User: The surface this antibody Fv covers on Paenibacillus ribosomal protein S18 acetylase RimI spans strands, loops and a short helical stretch, mixing acidic side chains with arginines and hydrophobic patches.

Target: MNMSELKRLIISIEIKALEKTIVDGEGKSHFVDLIRGRIDHLRREADWIHPFDKELPVSRPAMTNLVIRDAAIDDVDMIRDVYRRSSLTNETDHDLIAANPEWLVWDEALLPFAHVAVVDGRIVGFATARPVDDFLELEDLFTDPDWMRQGVASALIADIAQRGVRIEVSANLAKAFYESAGFVVIGVADSPGGPLLRMHREVSKP

Starting antibody: VH: EVQLVESGGGLVQPGGSLRLSCAASEITFGRDHMRWVRQAPGKGLEWVSDIRGKGITFYADSVKGRFSISRDNSKNTMYLQMSDLRAEDTAVYYCARNLYVDGKQSQVWGQGTTVTVSS VL: DIQMTQSPASLSASVGDRVTISCQASQDISRSLNWYQHKPGRAPKLLIFDTSTLATGVPSRFSGSGSGTHFTLTISSLQPEDIATYYCLQSRGNPRTFGGGTKVEIK

This is the structural model for those sequences.
Amino acid sequence: MNMSELKRLIISIEIKALEKTIVDGEGKSHFVDLIRGRIDHLRREADWIHPFDKELPVSRPAMTNLVIRDAAIDDVDMIRDVYRRSSLTNETDHDLIAANPEWLVWDEALLPFAHVAVVDGRIVGFATARPVDDFLELEDLFTDPDWMRQGVASALIADIAQRGVRIEVSANLAKAFYESAGFVVIGVADSPGGPLLRMHREVSKP
Amino acid sequence: EVQLVESGGGLVQPGGSLRLSCAASEITFGRDHMRWVRQAPGKGLEWVSDIRGKGITFYADSVKGRFSISRDNSKNTMYLQMSDLRAEDTAVYYCARNLYVDGKQSQVWGQGTTVTVSS
Amino acid sequence: DIQMTQSPASLSASVGDRVTISCQASQDISRSLNWYQHKPGRAPKLLIFDTSTLATGVPSRFSGSGSGTHFTLTISSLQPEDIATYYCLQSRGNPRTFGGGTKVEIK
């Protein structure tokens, strides 16, 4: 069991405990609503855990046939497939996703900022990094579920870092992965899903 | 020439609320990063808030908890919801949009909208 | 928060003069320093980002330098259209913070 699977299990146990609390409660509407809100938050958090494999140290060797390149217009369909498949890895939240279908649509306006990881003509991961002020905002980092734990996310980060520009990211549950990729925590950012850790990776000195 | 247009400013009493709008003519915001900057009378520029393309937001300490930045891409508009307004919030408010043109970072700014908080 | 201190607060110079404006950060901001021009009745304008990179359309008489905690904006030959207040902005940390501004006038 990797760390992502362990975190999903822990979240699942908390959800079960909260659901039992609702069943055992005295039926007060405000209390039940608060518990259901916590359950909904935990389910959304579990859905965002796994755009990539977070368990293993990034020192695992990358596959020898992995190529990182800039995305092209012909890549959009495959990028959207990776995005959708990665976003759907938690089946327990399919009803929430059905209510919010826009969450599964990758915005192709980001294509000029996208980098793809390719194995035998197949896109197995991608990242987007958009300039803001003097740094790159890392907005997407996704690995195809069938290719997780093979260094894809680390290879994408390493390629973006060659631009010689500081990289910043907002993440909640991927702290260990980003730290292994050279990021450090610099604060907290707000998001629609609640607060996120703000992290950055400094420019490598020559 | 693309420009941003702020609106929604006006006179409001302390403790009141106001919503500023920032709209672009002839182009879609998409996932652009957007910013609010203000200038109080006789003072310098102050950064107020940023919003990233994925809805991640940042605020100056002086407005945190009182102001909320948001965007509606279907209306091509960014908003600044201001609550619990104070005299020190009196300022001209500017919106700005970060662009990436011909491989270079650029910015587009609005003309500003005036908020006056007075009893 | 990172405090930004500009000097001087104002200056007067003749057309053709070399003008230098200083900006001091309260902590190391590496090269994360940007310069803005703000003319009366107009929106602010980005002049320089990442310490020394000119924004699109900015005349070459503007230049920036520095690192760490001390930065300068230089106008090599002041022109009448350069009458403005100039601000530095640090982009190293949140909140973003401007300096207090330097008002430039023609004698």
């Amino acid at each position: 069991m990797n760390m992502s699977e362990l975190k999903r299990l822990i979240i699942s146990i908390e959800i079960k405990a909260l659901e039992k609390t609702i069943v055992d409660g005295e039926g007060k509407s405000h209390f039940v609503d608060l518990i259901r809100g916590r359950i909904d938050h935990l389910r959304r958090e579990a859905d965002w855990i796994h755009p990539f494999d977070k368990e293993l140290p990034v020192s695992r060797p990358a596959m020898t046939n992995l190529v990182i390149r800039d995305a092209a217009i012909d890549d959009v369909d495959m990028i959207r497939d990776v995005y959708r498949r990665s976003s759907l890895t938690n089946e327990t939240d399919h009803d929430l996703i059905a209510a919010n279908p826009e969450w599964l649509v990758w915005d192709e306006a980001l294509l000029p900022f996208a980098h793809v990881a390719v194995v035998d003509g197949r896109i197995v991961g991608f990242a987007t990094a958009r300039p803001v002020d003097d740094f790159l905002e890392l907005e997407d980092l996704f690995t195809d579920p069938d290719w997780m734990r093979q260094g894809v996310a680390s290879a994408l980060i390493a390629d973006i870092a060659q631009r010689g520009v500081r990289i910043e990211v907002s993440a909640n549950l991927a702290k260990a992965f980003y730290e292994s990729a050279g990021f450090v925590v610099i604060g907290v950012a707000d998001s629609p899903g609640g607060p996120l850790l703000r992290m950055h990776r400094e420019v490598s000195k020559p | 020439e693309v420009q941003l247009v702020e609106s929604g400013g006006g006179l409001v009493q302390p403790g009141g609320s106001l919503r500023l709008s920032c709209a672009a003519s002839e182009i879609t915001f998409g996932r652009d990063h957007m910013r609010w900057v203000r200038q109080a009378p006789g003072k310098g520029l102050e950064w107020v808030s940023d919003i990233r393309g994925k809805g991640i937001t940042f605020y100056a300490d002086s407005v945190k908890g009182r102001f909320s930045i948001s965007r509606d891409n279907s209306k091509n508009t960014m908003y600044l919801q201001m609550s619990d307004l104070r005299a020190e919030d009196t300022a001209v408010y500017y919106c700005a949009r970060n662009l990436y043109v011909d491989g270079k970072q650029s910015q587009v700014w609005g003309q500003g909208t005036t908020v006056t908080v007075s009893s | 928060d990172i405090q930004m201190t500009q000097s001087p607060a104002s200056l007067s110079a003749s057309v053709g003069d070399r003008v230098t404006i200083s900006c001091q950060a309260s902590q190391d901001i590496s090269r994360s320093l940007n310069w803005y021009q703000h003319k009366p009745g107009r929106a602010p304008k980005l002049l320089i980002f990442d310490t020394s990179t000119l924004a699109t359309g900015v005349p070459s008489r503007f230049s920036g330098s520095g690192s760490g905690t001390h930065f300068t904006l230089t106008i090599s030959s002041l022109q009448p259209e350069d009458i403005a207040t100039y601000y530095c902005l640090q982009s190293r940390g949140n909140p973003r913070t401007f300096g207090g501004g330097t008002k430039v006038e023609i004698k």

Numbering is sequential along each chain. What does light-chain Ser32Gly do?

Reply: The structures and binding effects described here, however plausible, are computed and not measured.

Light-chain Ser32Gly is expected to enhance affinity. Serine hydrogen-bonds to target Asp134 and Arg166, while glycine only grazes Asp134. Elsewhere, heavy-chain Arg31 gains salt bridges to target Glu139 and Asp140, and heavy-chain Tyr100 meets target Arg130, so removing the side chain may let the antibody settle differently. This becomes the best design so far, which is always the parent and comparison for a new variant.

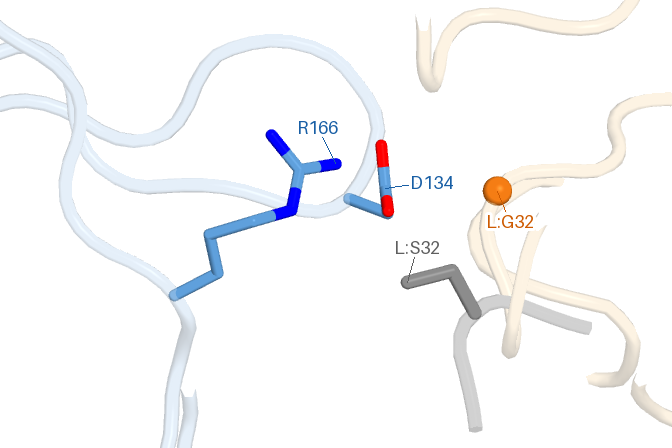
Light-chain Ser32Gly beside target Asp134 and Arg166, with the old side chain gray, the new residue orange and the target's residues blue. Each close-up shows one of several predicted models, with close polar atoms joined by dashes; only those that persist from model to model count as bonds in the text.

User: What about light-chain Ser91Leu?

Reply: Predicted affinity is much lower. Leucine still touches target Asp133 but cannot make serine's hydrogen bond to Asp134, and heavy-chain packing against target Val132 and Glu137 thins. This acidic loop seems to suit a small polar neighbour, and serine stays.

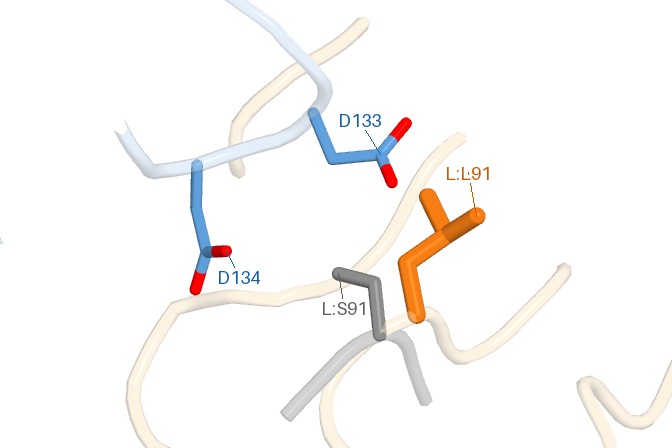
Light-chain Ser91Leu with target Asp133 and Asp134.

User: And heavy-chain Arg31Ser together with heavy-chain Gln105Val?

Reply: The predicted effect is neutral, so neither is kept. Serine trades arginine's salt bridges to target Glu139 and Asp140 for hydrogen bonds to Asp107 and Arg130. Valine rests against target Pro131, whereas glutamine touches Val132 and bonds to the Asp133 backbone. Gains and losses may cancel.

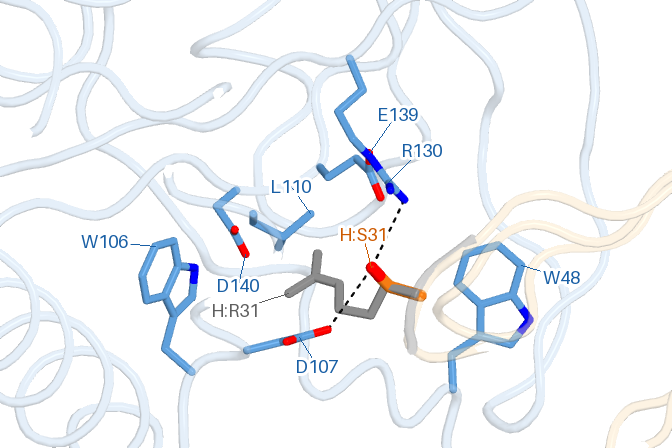
Heavy-chain Arg31Ser among target Asp107, Leu110, Arg130, Glu139 and Asp140.

User: How does heavy-chain His33Pro fare?

Reply: Predicted affinity is higher, and proline is carried forward. Histidine hydrogen-bonds to target Arg130 and Glu139 and lies against Val132 and Glu137; proline simply leans on Arg130. These contacts do not explain the gain, though proline's ring might hold the loop in a favourable shape.

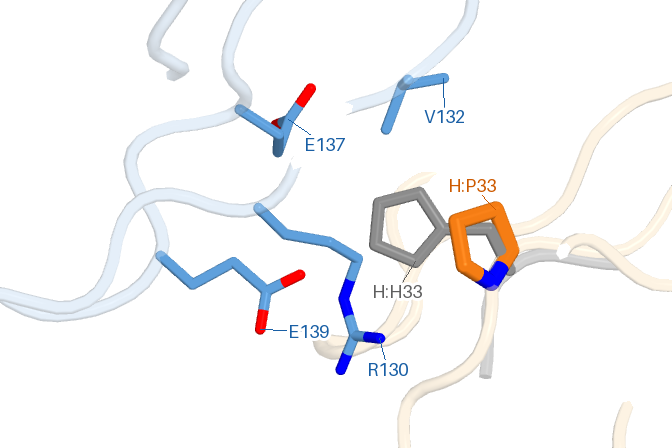
Heavy-chain His33Pro with target Arg130, Val132, Glu137 and Glu139.

User: What happens with light-chain Phe49Leu?

Reply: Expected affinity is about the same. At this framework position, leucine makes fuller contact with target Asp133 than phenylalanine does, but a hydrocarbon probably offers a carboxylate little. Phenylalanine remains.

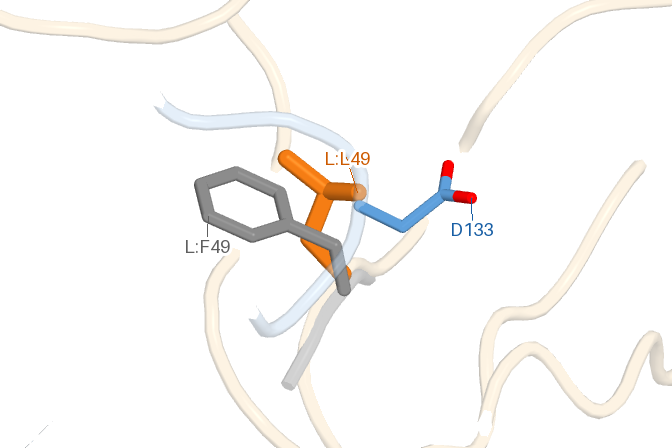
Light-chain Phe49Leu near target Asp133.

User: What about heavy-chain Thr57Ile with light-chain Arg92Asp?

Reply: The pair is expected to reduce affinity and is dropped. Isoleucine preserves the backbone hydrogen bond to target Asp190 and adds packing there. Aspartate replaces arginine's salt bridge to target Glu202 with one to Arg166, previously a like-charged neighbour. These reasonable-looking contacts leave the loss unexplained, and neither change can be blamed alone.

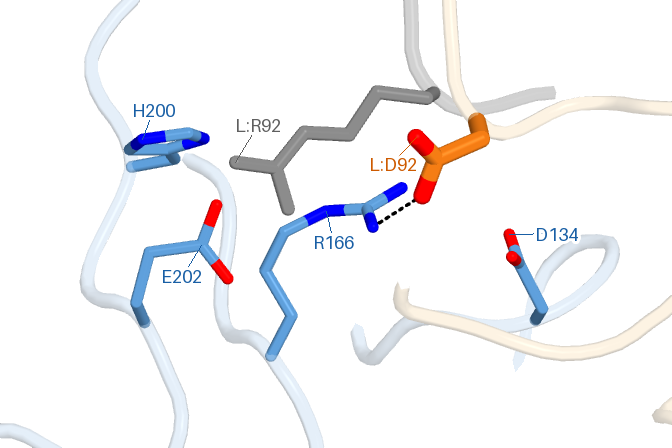
Light-chain Arg92Asp with target Asp134, Arg166, His200 and Glu202.

User: And heavy-chain Tyr59Asp?

Reply: Predicted affinity hardly moves. Tyrosine only brushes target Asp190, and aspartate puts a like charge nearby, perhaps too peripherally to matter. The change is not kept.

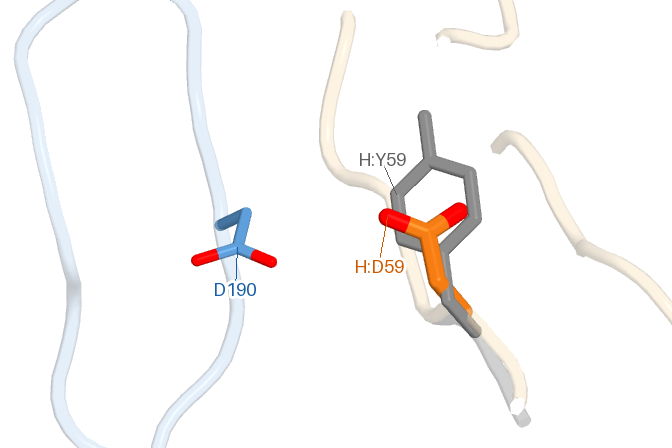
Heavy-chain Tyr59Asp beside target Asp190.

User: What does heavy-chain Pro33Val do?

Reply: The predicted effect is strongly negative, so proline stays. Valine contacts target Val132 instead of Arg130. Because valine and proline are similar in size, the difference may come from proline's backbone constraint or its particular fit against the target.

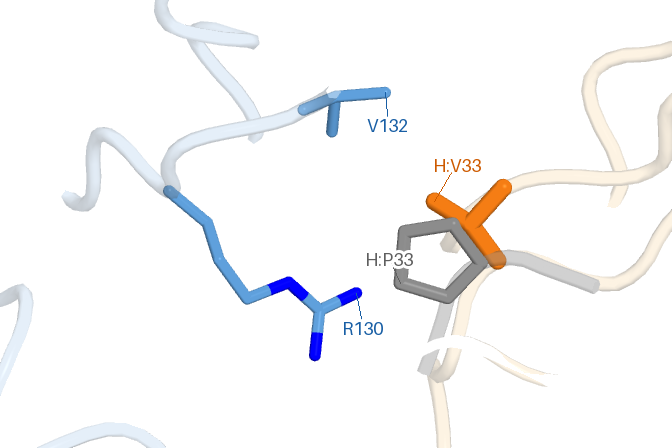
Heavy-chain Pro33Val with target Arg130 and Val132.

User: How about heavy-chain Arg31His?

Reply: No real shift in affinity is predicted. Histidine gives up the salt bridges to target Glu139 and Asp140, but hydrogen-bonds to Asp107 and Glu139 and still touches Leu110. This patch apparently accepts different polar partners. Arginine is retained.

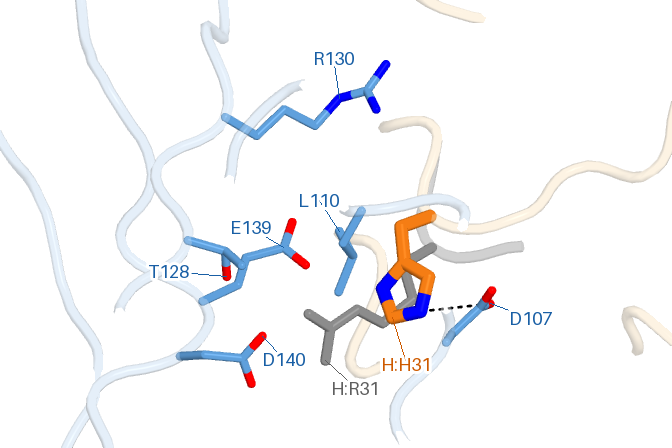
Heavy-chain Arg31His among target Asp107, Leu110, Arg130, Glu139 and Asp140.

User: What comes of combining heavy-chain Ile56Leu and Phe58Met?

Reply: Predicted affinity is lower, and both are discarded. Leucine sits more closely against target Ser170 and Ala189 than isoleucine, but methionine finds no lasting contact where phenylalanine covers Ala189 and Arg198. Losing the ring is a plausible cause, though this variant does not isolate it.

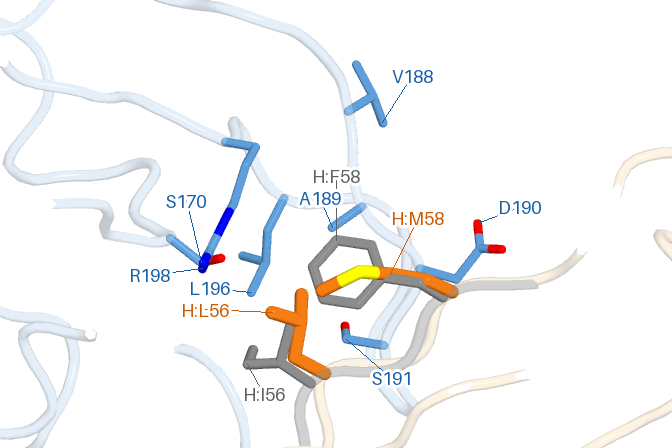
Heavy-chain Ile56Leu and Phe58Met facing target Ser170, Ala189, Leu196 and Arg198.

User: And heavy-chain Lys54Arg?

Reply: Affinity is expected to stay level. Both side chains form a salt bridge with target Asp140, and arginine's added hydrogen bond to the Glu139 backbone brings no evident benefit. Lysine stays.

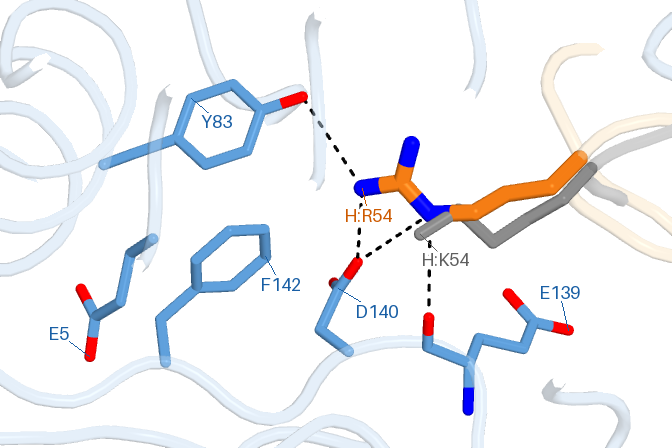
Heavy-chain Lys54Arg near target Tyr83, Glu139 and Asp140.

User: What about heavy-chain Phe58Asn?

Reply: This change is expected to reduce affinity sharply and is rejected. Asparagine loses hold of target Ala189 and Arg198, and heavy-chain Arg31 loses its backbone hydrogen bond to target Arg130. A broad aromatic face probably fits over alanine and the flank of arginine in a way a short amide cannot.

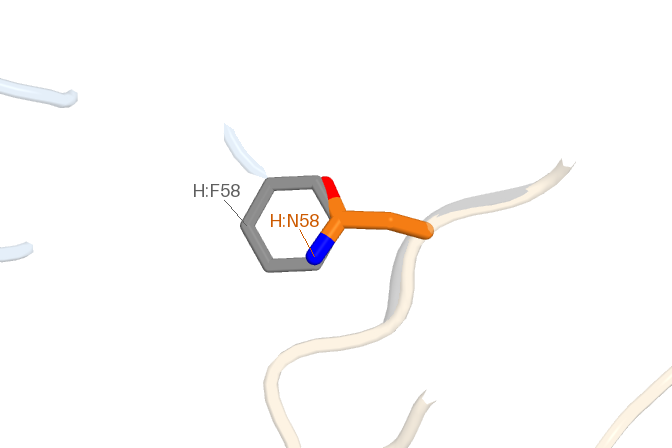
Heavy-chain Phe58Asn, with the old binder laid onto the new pose and no target residue close enough to draw.

User: How does light-chain Arg31Ser do?

Reply: The predicted effect is negligible, consistent with both residues merely skimming target Asp134. The best design so far is unchanged.

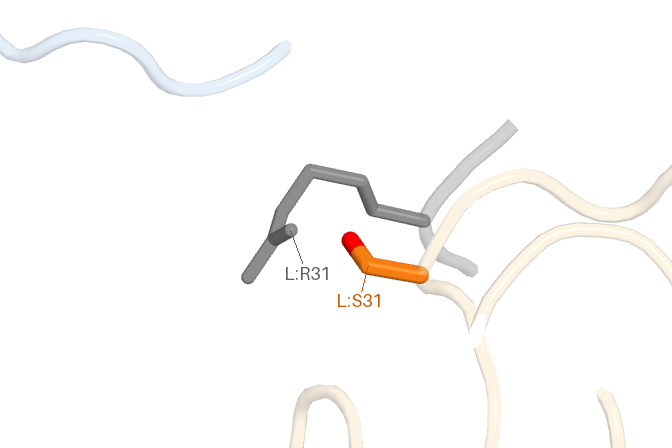
Light-chain Arg31Ser, with no target residue near enough to show.

User: What about heavy-chain Lys54Arg with light-chain Arg92Glu?

Reply: Predicted affinity is similar, and neither is adopted. The new arginine keeps the salt bridge to target Asp140 and hydrogen-bonds to Tyr83 and the Glu139 backbone. Glutamate pairs with target Arg166 but loses the bridge to Glu202, and now faces like charges there and at Asp134. Either charge at light-chain position 92 thus seems to meet both attraction and repulsion.

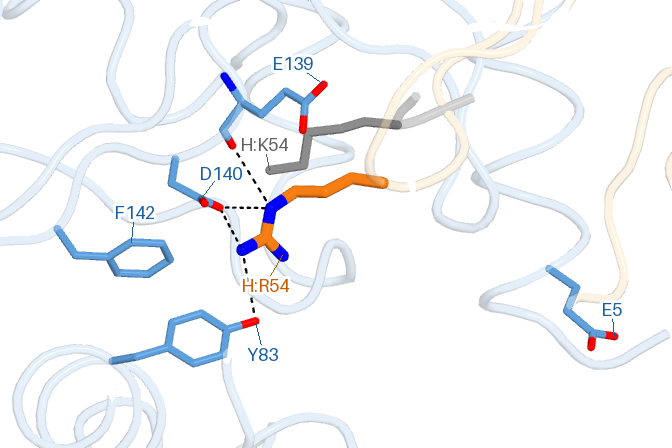
Heavy-chain Lys54Arg in the paired variant, with target Tyr83, Glu139 and Asp140.

User: And light-chain Asp50Ser?

Reply: Expected affinity is essentially unchanged. Serine keeps the contact with target Asp134 while removing a like charge, which suggests that this repulsion costs little. Aspartate remains.

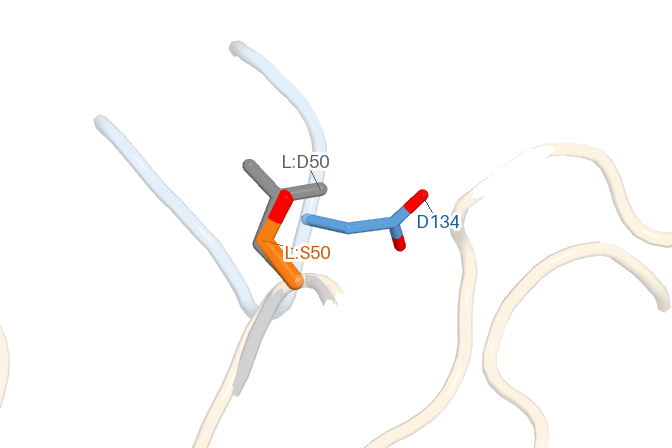
Light-chain Asp50Ser beside target Asp134.

User: What do heavy-chain Gly53Arg and Asn98Phe do together?

Reply: The predicted effect is positive, and both join the best design so far. Where glycine scarcely reaches target Glu139, arginine lies along Leu110 and forms salt bridges with Glu139 and Asp140, despite nearby Arg130. Heavy-chain Arg31 gives up its own bridges to those acids. Phenylalanine turns asparagine's faint touch on target Val132 into packing against Val132 and Asp133. Better charge placement, fuller packing or both could account for the gain.

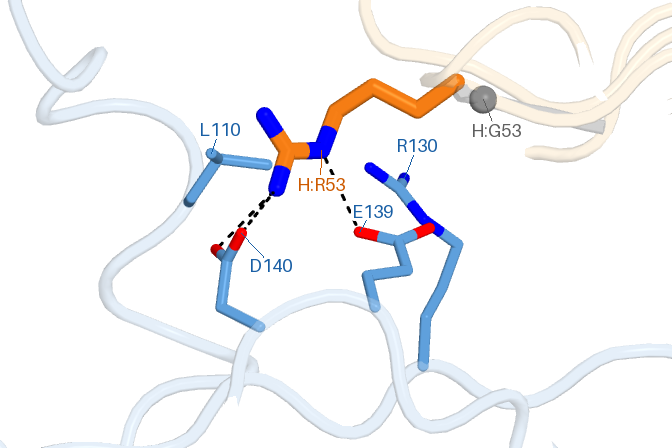
Heavy-chain Gly53Arg with target Leu110, Arg130, Glu139 and Asp140.

User: How about heavy-chain Arg52His with light-chain Phe49Tyr?

Reply: Predicted affinity holds steady, so neither is kept. Histidine swaps arginine's salt bridge to target Glu137 for a hydrogen bond, adds contact with Phe135 and avoids the like charge near Arg198, possibly an even trade. Tyrosine, like phenylalanine, hardly reaches target Asp133.

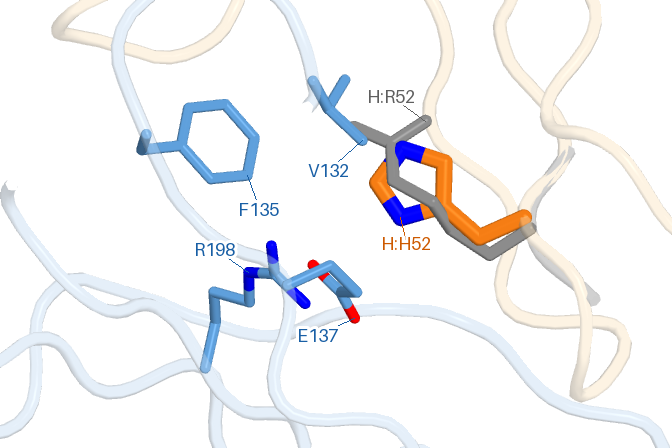
Heavy-chain Arg52His among target Val132, Phe135, Glu137 and Arg198.

User: Which design is best overall, and what does this target want from a binder?

Reply: The best combines light-chain Ser32Gly with heavy-chain His33Pro, Gly53Arg and Asn98Phe. Its predicted affinity is far higher than the starting antibody's, and its interface is modelled with confidence.

Final antibody: VH: EVQLVESGGGLVQPGGSLRLSCAASEITFGRDPMRWVRQAPGKGLEWVSDIRRKGITFYADSVKGRFSISRDNSKNTMYLQMSDLRAEDTAVYYCARFLYVDGKQSQVWGQGTTVTVSS VL: DIQMTQSPASLSASVGDRVTISCQASQDISRGLNWYQHKPGRAPKLLIFDTSTLATGVPSRFSGSGSGTHFTLTISSLQPEDIATYYCLQSRGNPRTFGGGTKVEIK

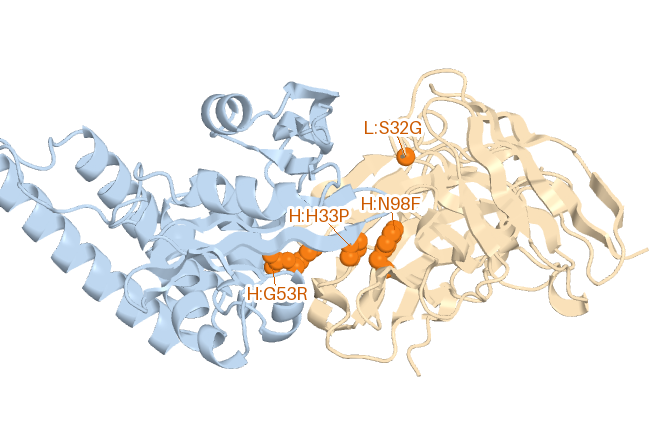
The whole final complex, with the target pale blue, the binder pale orange and side chains that differ from the start as orange spheres.

The predictions favour positive side chains facing the target's acids. Heavy-chain Arg53 and Lys54 address target Glu139 and Asp140, while heavy-chain Arg35 and light-chain Arg96 pair with target Asp133. Conversely, heavy-chain Asp32 meets target Arg130. The pairings with Asp133 and Arg130 appear in the model but are never varied.

They also favour aromatic cover, most clearly heavy-chain Phe58 over target Ala189 and Arg198. Heavy-chain Phe98 on target Val132 and heavy-chain Tyr100 on target Pro112, Phe113 and Pro131 fit this pattern, though neither is tested alone. Near target Asp134, the preferred residues are small: glycine at light-chain 32 and a hydrogen-bonding serine at light-chain 91. Heavy-chain 33 does best with proline.

Heavy-chain 31 and 59 and light-chain 31, 49 and 50 tolerate the substitutions tried, and reversing the charge at light-chain 92 shows no benefit in either paired variant. The predictions argue most strongly against leucine at light-chain 91, valine at heavy-chain 33 and replacing the ring at heavy-chain 58 with a small polar side chain.